# Fitting a minibinder to Ralstonia PemK

A phenylalanine on a surface helix is the only aromatic residue in the site considered here on the growth inhibitor PemK from Ralstonia. Its neighbours are aliphatic, polar and charged side chains, and our binder is a helical miniprotein of 84 residues.

Target sequence: MKKQGKSVVIQAISSVAQSPAEGEIWWISLDPTKGHEQNGWRPIVVVSPGNFNDAAGRLIAVPCTTKAAPPGTHRAQLQVQLAETPEPTYAMPDQVRVLDWKEHKAQFRGQRATSAELDAIRERLKVLQGIQ

Starting binder: MSIEEVLDRLVIIVALIYNNEFSNRFGKAFKRFEEAIENGEDLEEILAEFEDILDNFKEDIPEETLKELEELVKKVIERKRERQ

Folding the sequences together gives this model.
Amino acid sequence: MKKQGKSVVIQAISSVAQSPAEGEIWWISLDPTKGHEQNGWRPIVVVSPGNFNDAAGRLIAVPCTTKAAPPGTHRAQLQVQLAETPEPTYAMPDQVRVLDWKEHKAQFRGQRATSAELDAIRERLKVLQGIQ
Amino acid sequence: MSIEEVLDRLVIIVALIYNNEFSNRFGKAFKRFEEAIENGEDLEEILAEFEDILDNFKEDIPEETLKELEELVKKVIERKRERQ
């Protein structure tokens, strides 16, 4: 596909307008002042249910990093490594954010957290939010 | 705590309740609430709708989580009264 996408009809036909669903790994810009830079895009794990995301126009994002925290630190204990990414990737539940996923131009690249990884992220979120 | 911070916490807690029907209805009510705030509309009907949703799903929500949601809704009401 060409960068400009002069075949708008082809893109519209192949494009699926769907809301982010829980467990999916989406790519967004977390720094709007740098939103057009190639290196400003980061993967996030969607932890909010798809029905909520669609209805509210929002999602709960857990950002990811490729940099493992030092072993034995609190940060390392909070990180959740994702197995199905091409590079080592660590979800950071302590950096959870509420995002307008339409304004952040979120992109899905077909990657998902496993059920165990999503559960681990949710458990950390519950502790961080004071929920049992 | 600002009203935006209360709303963000409310959204996060709702997202941690894994019930599809609840999530859809709460998401719709939340969007209407944000629109009402932007337009300066009276919030009383929308806040009553939040309470009705919580009441309809109270058996599907852990008791401690339900109490937190009810407290956050009360904080939204209190913050709104203080600004009037």

Every structure and outcome below is computed, and none has been confirmed by experiment.

That phenylalanine is the target's Phe52. The binder's first helix lies against it and reaches the target's Val98 and Gln129, while the second helix runs past the target's Pro49, Asn51 and Arg58. Each mutant is built on and compared with the reference, meaning the best design so far.

## The end of helix 1 and its loop

We begin with I17V. The binder's Ile17, in the loop after helix 1, has no persistent contact with the target. Honestly, the prediction looks like a wash. Val17 also stays clear of PemK, so the missing carbon probably matters little, and the reference is unchanged.

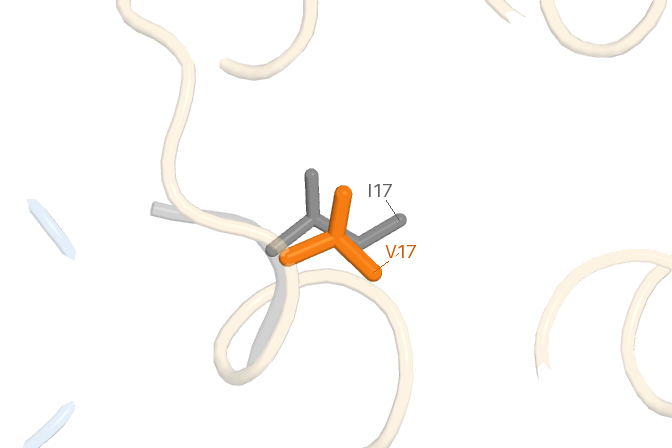
I17V, with no target residue near enough to draw; in all close-ups the old side chain is gray, the new one orange and target residues blue. Only one of the repeated predictions is pictured each time, with dashes for its possible hydrogen bonds; the text counts only contacts that most of the models share.

Next door, Y18R replaces a tyrosine that rests against the target's Glu22. The substitution reduces predicted affinity and is dropped. The mutant has no reliable modelled pose, so its contacts cannot be read. Arginine might seem a natural partner for glutamate, but the target's Arg122 and Lys126 are also nearby and may repel it.

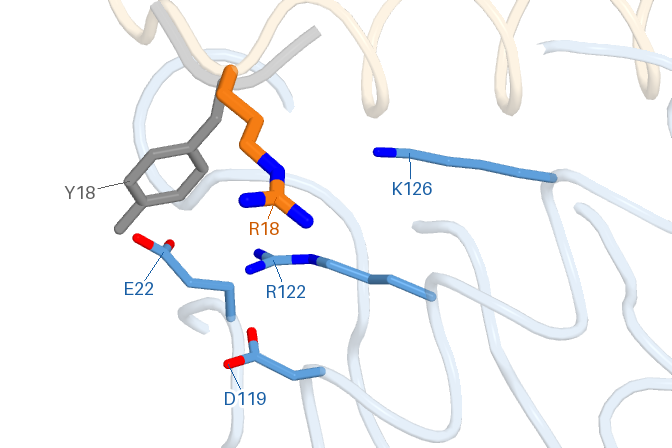
Y18R, laid onto the earlier design's pose, with the target's Glu22, Asp119, Arg122 and Lys126.

A15G removes a helix 1 methyl group that sits against the target's Ser48. The computed effect is improved engagement, and this mutant becomes the reference. Gly15 only grazes the target's Val47, Ser48, Pro49 and Ile60, and the binder's Lys31 loses contact with the target's Ala56. Glycine usually costs helix stability, so the gain suggests a tight spot where having no side chain lets the helix settle closer.

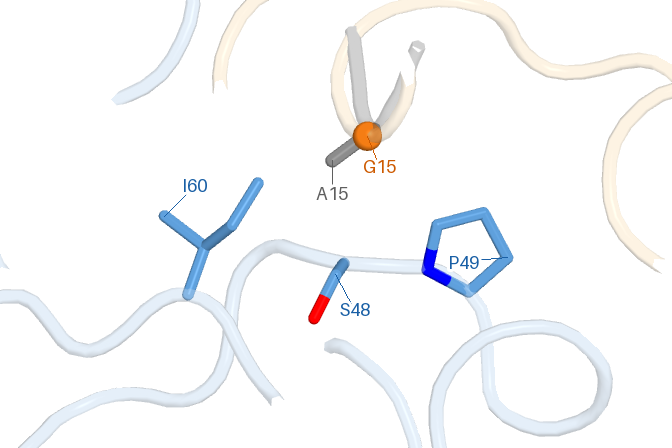
A15G with the target's Ser48, Pro49 and Ile60.

## Around Phe52 and the target's tail

V14A/S23L changes Val14 in helix 1, which touches the target's Phe52, and Ser23 in helix 2, which touches the target's Pro49. Here's the takeaway: predicted binding improves greatly, and both mutations carry forward. Leu23 lies against both Pro49 and Phe52, Ala14 has no persistent contact, and the binder's Val11 now reaches the target's Arg58. Leucine suits those nonpolar rings, and alanine may make room for it, though neither mutation is tested alone.

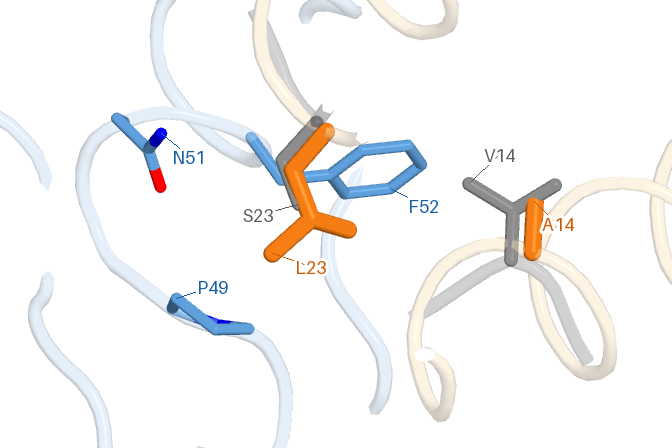
V14A/S23L with the target's Pro49, Asn51 and Phe52.

N24K/F30M alters two helix 2 residues: Asn24 brushes the target's Asn51 and Ala55, and Phe30 brushes its Ala56 and Arg58. This binder is predicted to bind far less avidly than the reference, so we set it aside. Lys24 keeps the same light contacts, Met30 has no lasting partner, and Val11 leaves Arg58. Losing the ring beside Arg58 may hurt, but the lysine could equally be responsible.

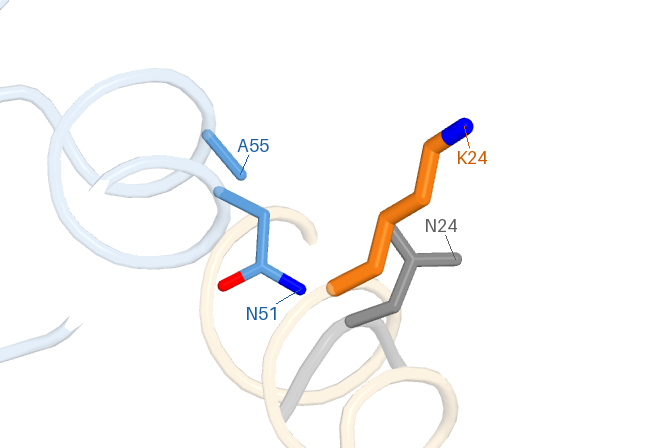
N24K with the target's Asn51 and Ala55.

G27M adds a long side chain to helix 2, where Gly27 skims the target's Phe52, Ala55 and Ala56. If it were made, binding would be expected to suffer badly, so the glycine stays. No trustworthy pose emerges. The helices probably approach too closely here to admit methionine.

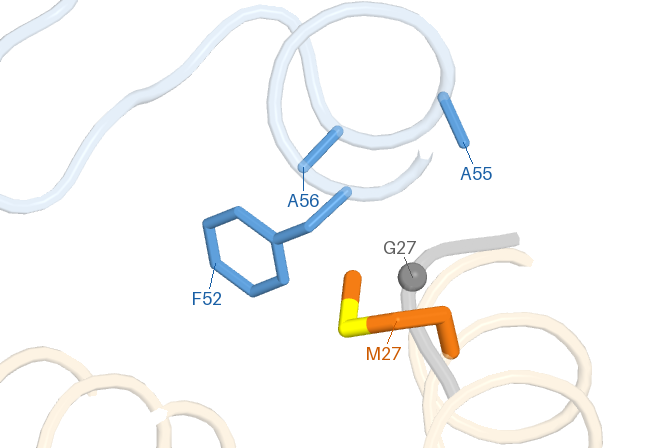
G27M with the target's Phe52, Ala55 and Ala56.

T65L takes us to helix 4, where Thr65 lightly touches Ile131 and Gln132 at the target's C-terminus. The modelled mutant looks like a big step backward and is not kept. Leu65 holds no contact with that tail. Elsewhere, the binder's Ile12, Leu16 and Phe30 gain contacts with the target's Ile60, Lys126 and Arg58, respectively, while Val11 loses Arg58. The larger, greasier side chain may shift how the binder sits.

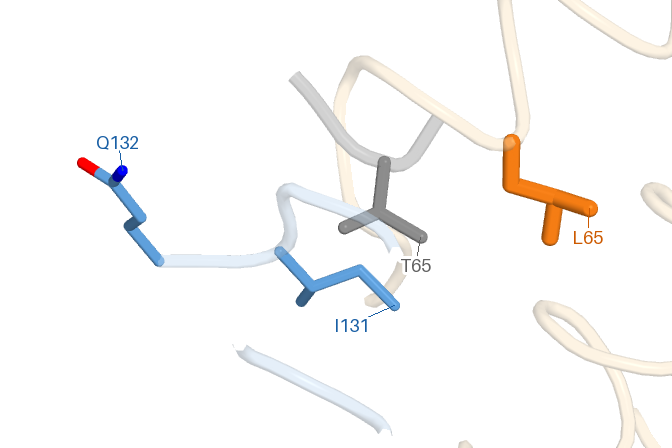
T65L with the target's Ile131 and Gln132.

G27S returns to the glycine facing the target's Phe52, Ala55 and Ala56, this time with a small polar side chain. The substitution sharply reduces predicted affinity, and Gly27 remains. Ser27 presses against Phe52 and Ala55, but Val11 loses Arg58 and the binder's Asn20 loses a backbone hydrogen bond to the target's Asn51. Since serine and methionine both fare poorly, even a small side chain seems to wedge the helices apart.

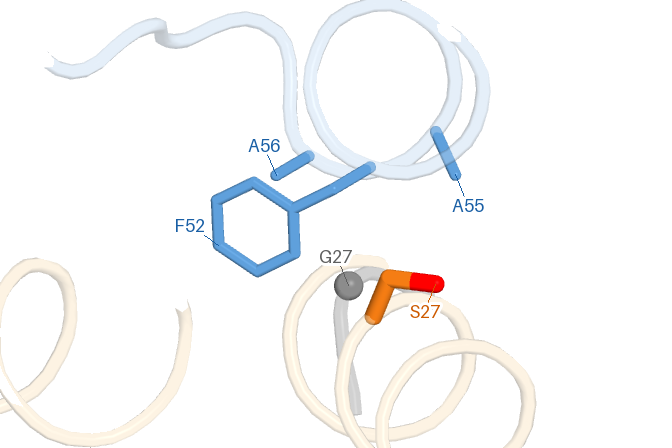
G27S with the target's Phe52, Ala55 and Ala56.

## The Val98 patch and Arg58

I12K puts a charge in helix 1, where Ile12 nestles against the target's Val96, Val98 and Gln129. Modelled engagement falls far below that of the reference, which stands. Lys12 retains only Val98, while the binder's Asp8 and Leu16 lose the target's Val98 and Leu125, respectively. This largely nonpolar patch probably cannot repay the cost of stripping water from a charged amine.

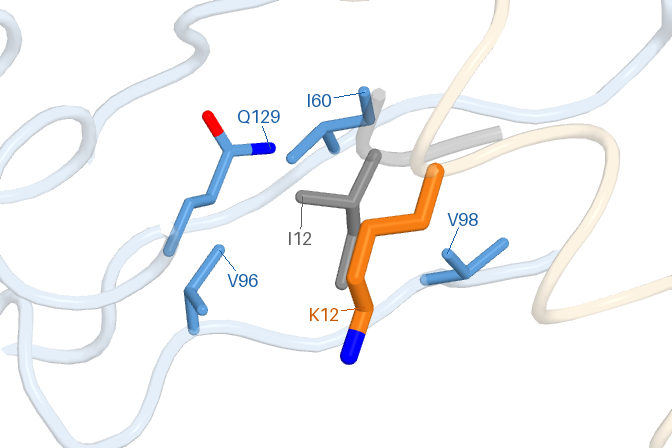
I12K with the target's Ile60, Val96, Val98 and Gln129.

F30L/E34D changes Phe30, in light contact with the target's Ala56 and Arg58, and Glu34, which forms a salt bridge with Arg58. The takeaway is that predicted binding holds steady, so neither mutation is adopted. Leu30 meets the target's Phe52 and Ala56, and Asp34 keeps the salt bridge, although the binder's Tyr18 loses the target's Pro49. Preserving a hydrophobic residue and an acid appears sufficient in this pairing.

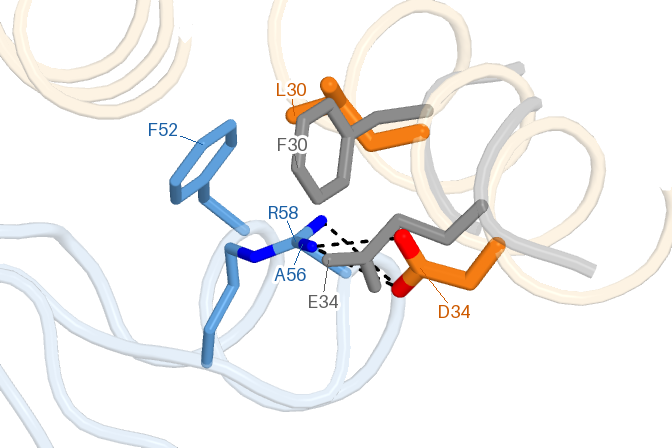
F30L/E34D with the target's Phe52, Ala56 and Arg58.

D8E/T65V lengthens Asp8, which lies against the target's Val98 from helix 1, and replaces Thr65 at the edge of the target's tail. This binder should, by prediction, bind much less avidly, and it is discarded. Yet Glu8 adds a salt bridge to the target's Arg97 and a hydrogen bond to the Val98 backbone, and Val65 sits against Ile131. Against that, Val11 loses Arg58, and the binder's Lys31 comes near the target's like-charged Lys102. Attractive local contacts may not make up for changes elsewhere, and we cannot say which mutation is at fault.

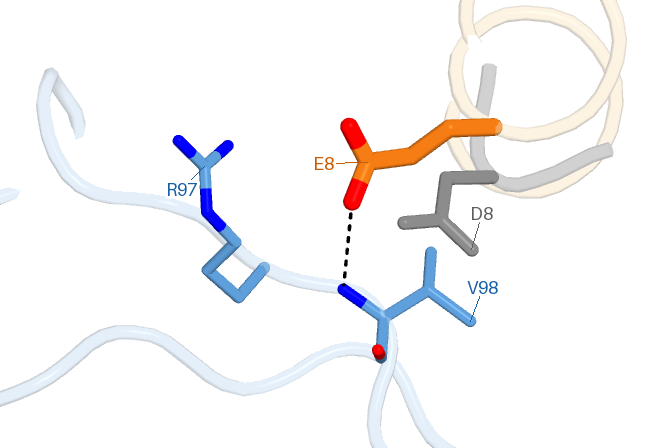
D8E with the target's Arg97 and Val98.

## Along helix 1 and out to the rim

G15L/K28R enlarges Gly15, which in the reference grazes the target's Ser48, Pro49, Phe52 and Ile60, and swaps Lys28 in helix 2, which grazes the target's Ala55. If these mutations were made, binding is predicted to be severely compromised, so we keep the reference. The model finds no dependable pose. Crowding by Leu15 would agree with the earlier preference for glycine over alanine, although Arg28 may contribute.

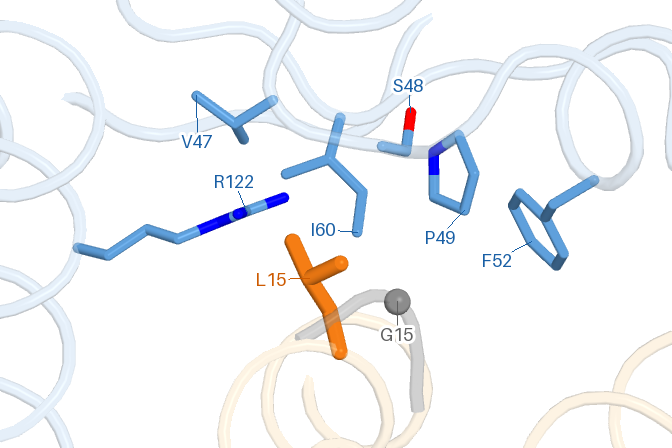
G15L with the target's Val47, Ser48, Pro49, Phe52, Ile60 and Arg122.

R9F replaces a helix 1 arginine that hydrogen bonds to both the side chain and the backbone of the target's Gln129. Honestly, this looks like a large step backward in the predictions, and Arg9 stays. Phe9 merely brushes Gln129, and Val11 loses Arg58. A phenyl ring cannot replace arginine's hydrogen bonds, which likely explains the loss.

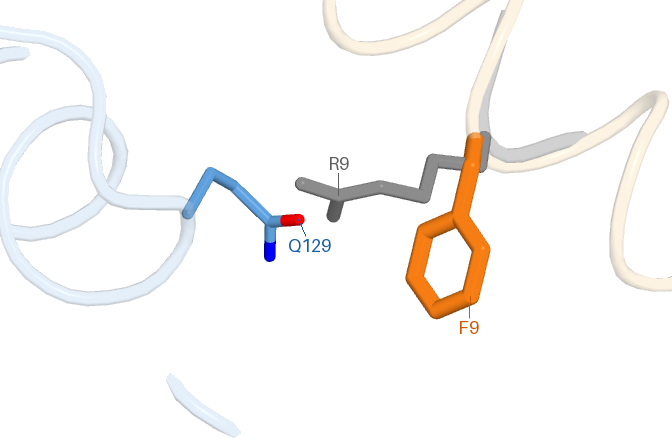
R9F with the target's Gln129.

E34F/T65I replaces Glu34, the salt-bridge partner of the target's Arg58, and Thr65, which skims the target's Ile131 and Gln132. The pair greatly reduces computed affinity and goes no further. Phe34 lies against Arg58 without balancing its charge, and Ile65 meets Ile131. The binder's Val11 trades Arg58 for the target's Ile60, Leu16 gains the target's Lys126, and Tyr18 loses the target's Pro49. The broken salt bridge is one plausible cause; another is position 65, since leucine alone there is already costly.

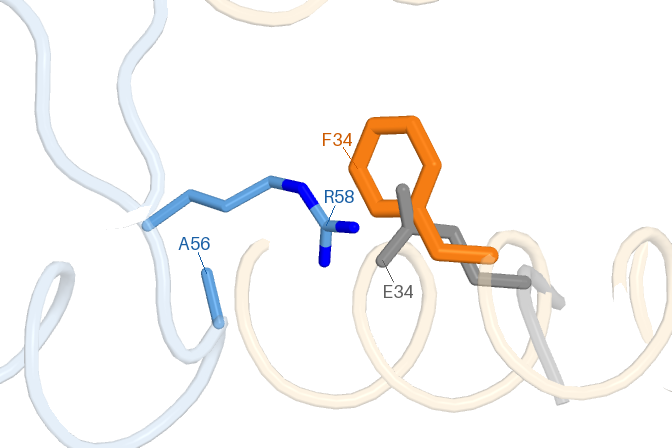
E34F with the target's Ala56 and Arg58.

I12F/N24H puts rings in place of Ile12, which contacts the target's Val96, Val98 and Gln129, and Asn24, which brushes its Asn51 and Ala55. Predicted engagement is much reduced, leaving the reference as it is. Phe12 keeps the old partners and adds the target's Ile60, while His24 remains in light contact. The binder's Leu16 moves from the target's Leu125 to Ile60, Phe30 settles against the target's Ala56 and Arg58, and Arg9 loses its hydrogen bond to the Gln129 backbone. The bulky phenylalanine may displace helix 1, though its effect cannot be separated from the histidine's.

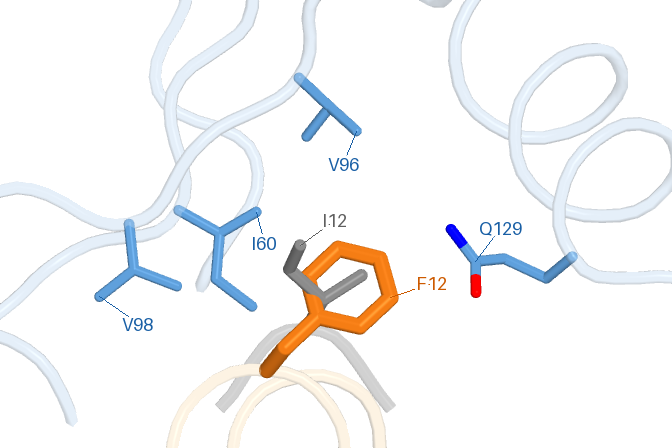
I12F with the target's Ile60, Val96, Val98 and Gln129.

N24V/T65S changes Asn24, lightly touching the target's Asn51 and Ala55, and Thr65, lightly touching its Ile131 and Gln132. Here's the takeaway: predicted binding improves, and this mutant becomes the reference. Val24 sits firmly against Asn51, while Ser65 only grazes Ile131. The binder's Asn20 exchanges its backbone hydrogen bond to Asn51 for another hydrogen bond to that residue, and Leu16 and Phe30 gain the target's Arg122 and Arg58, respectively. Compact valine may fit better beside Asn51, and serine may leave the tail more room, but the credit belongs to the pair.

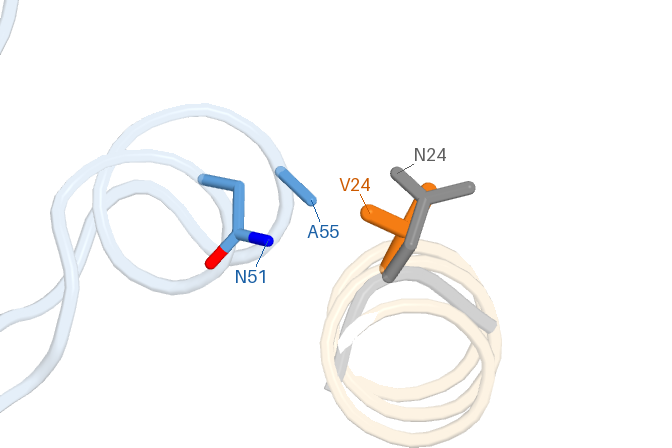
N24V with the target's Asn51 and Ala55.

## What PemK wants from a binder

The best design overall carries V14A/A15G/S23L/N24V/T65S. It has a confidently modelled interface and is predicted to bind far better than the starting design.

Final binder: MSIEEVLDRLVIIAGLIYNNEFLVRFGKAFKRFEEAIENGEDLEEILAEFEDILDNFKEDIPEESLKELEELVKKVIERKRERQ

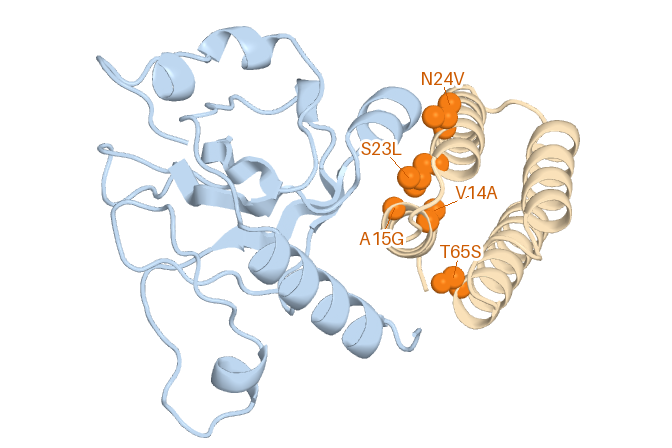
The whole final complex, with the target pale blue, the binder pale orange and side chains that differ from the start as orange spheres.

The predictions favor a closely fitted nonpolar centre. In the final model, the binder's Val11, Ala14 and Leu23 surround the target's Phe52, Ile12 covers the target's Val96 and Val98, and Leu16 meets its Arg122 and Leu125. Glycine is preferred at binder positions 15 and 27, where there seems to be little room for a side chain.

Around that centre, the models favor the binder's Arg9 for hydrogen bonding to the target's Gln129, and Tyr18 beside the target's Glu22. They also support, less directly, an acid at position 34 opposite the target's Arg58 and phenylalanine or leucine at position 30. Valine at 24 and serine at 65 are favored together, while position 17 accepts isoleucine or valine.

The predictions argue against positive charge at binder positions 12 and 18, added bulk at 15 and 27, and an aliphatic side chain at 65. Judge each mutation by the whole interface, because several mutants here gain a contact and still lose predicted affinity.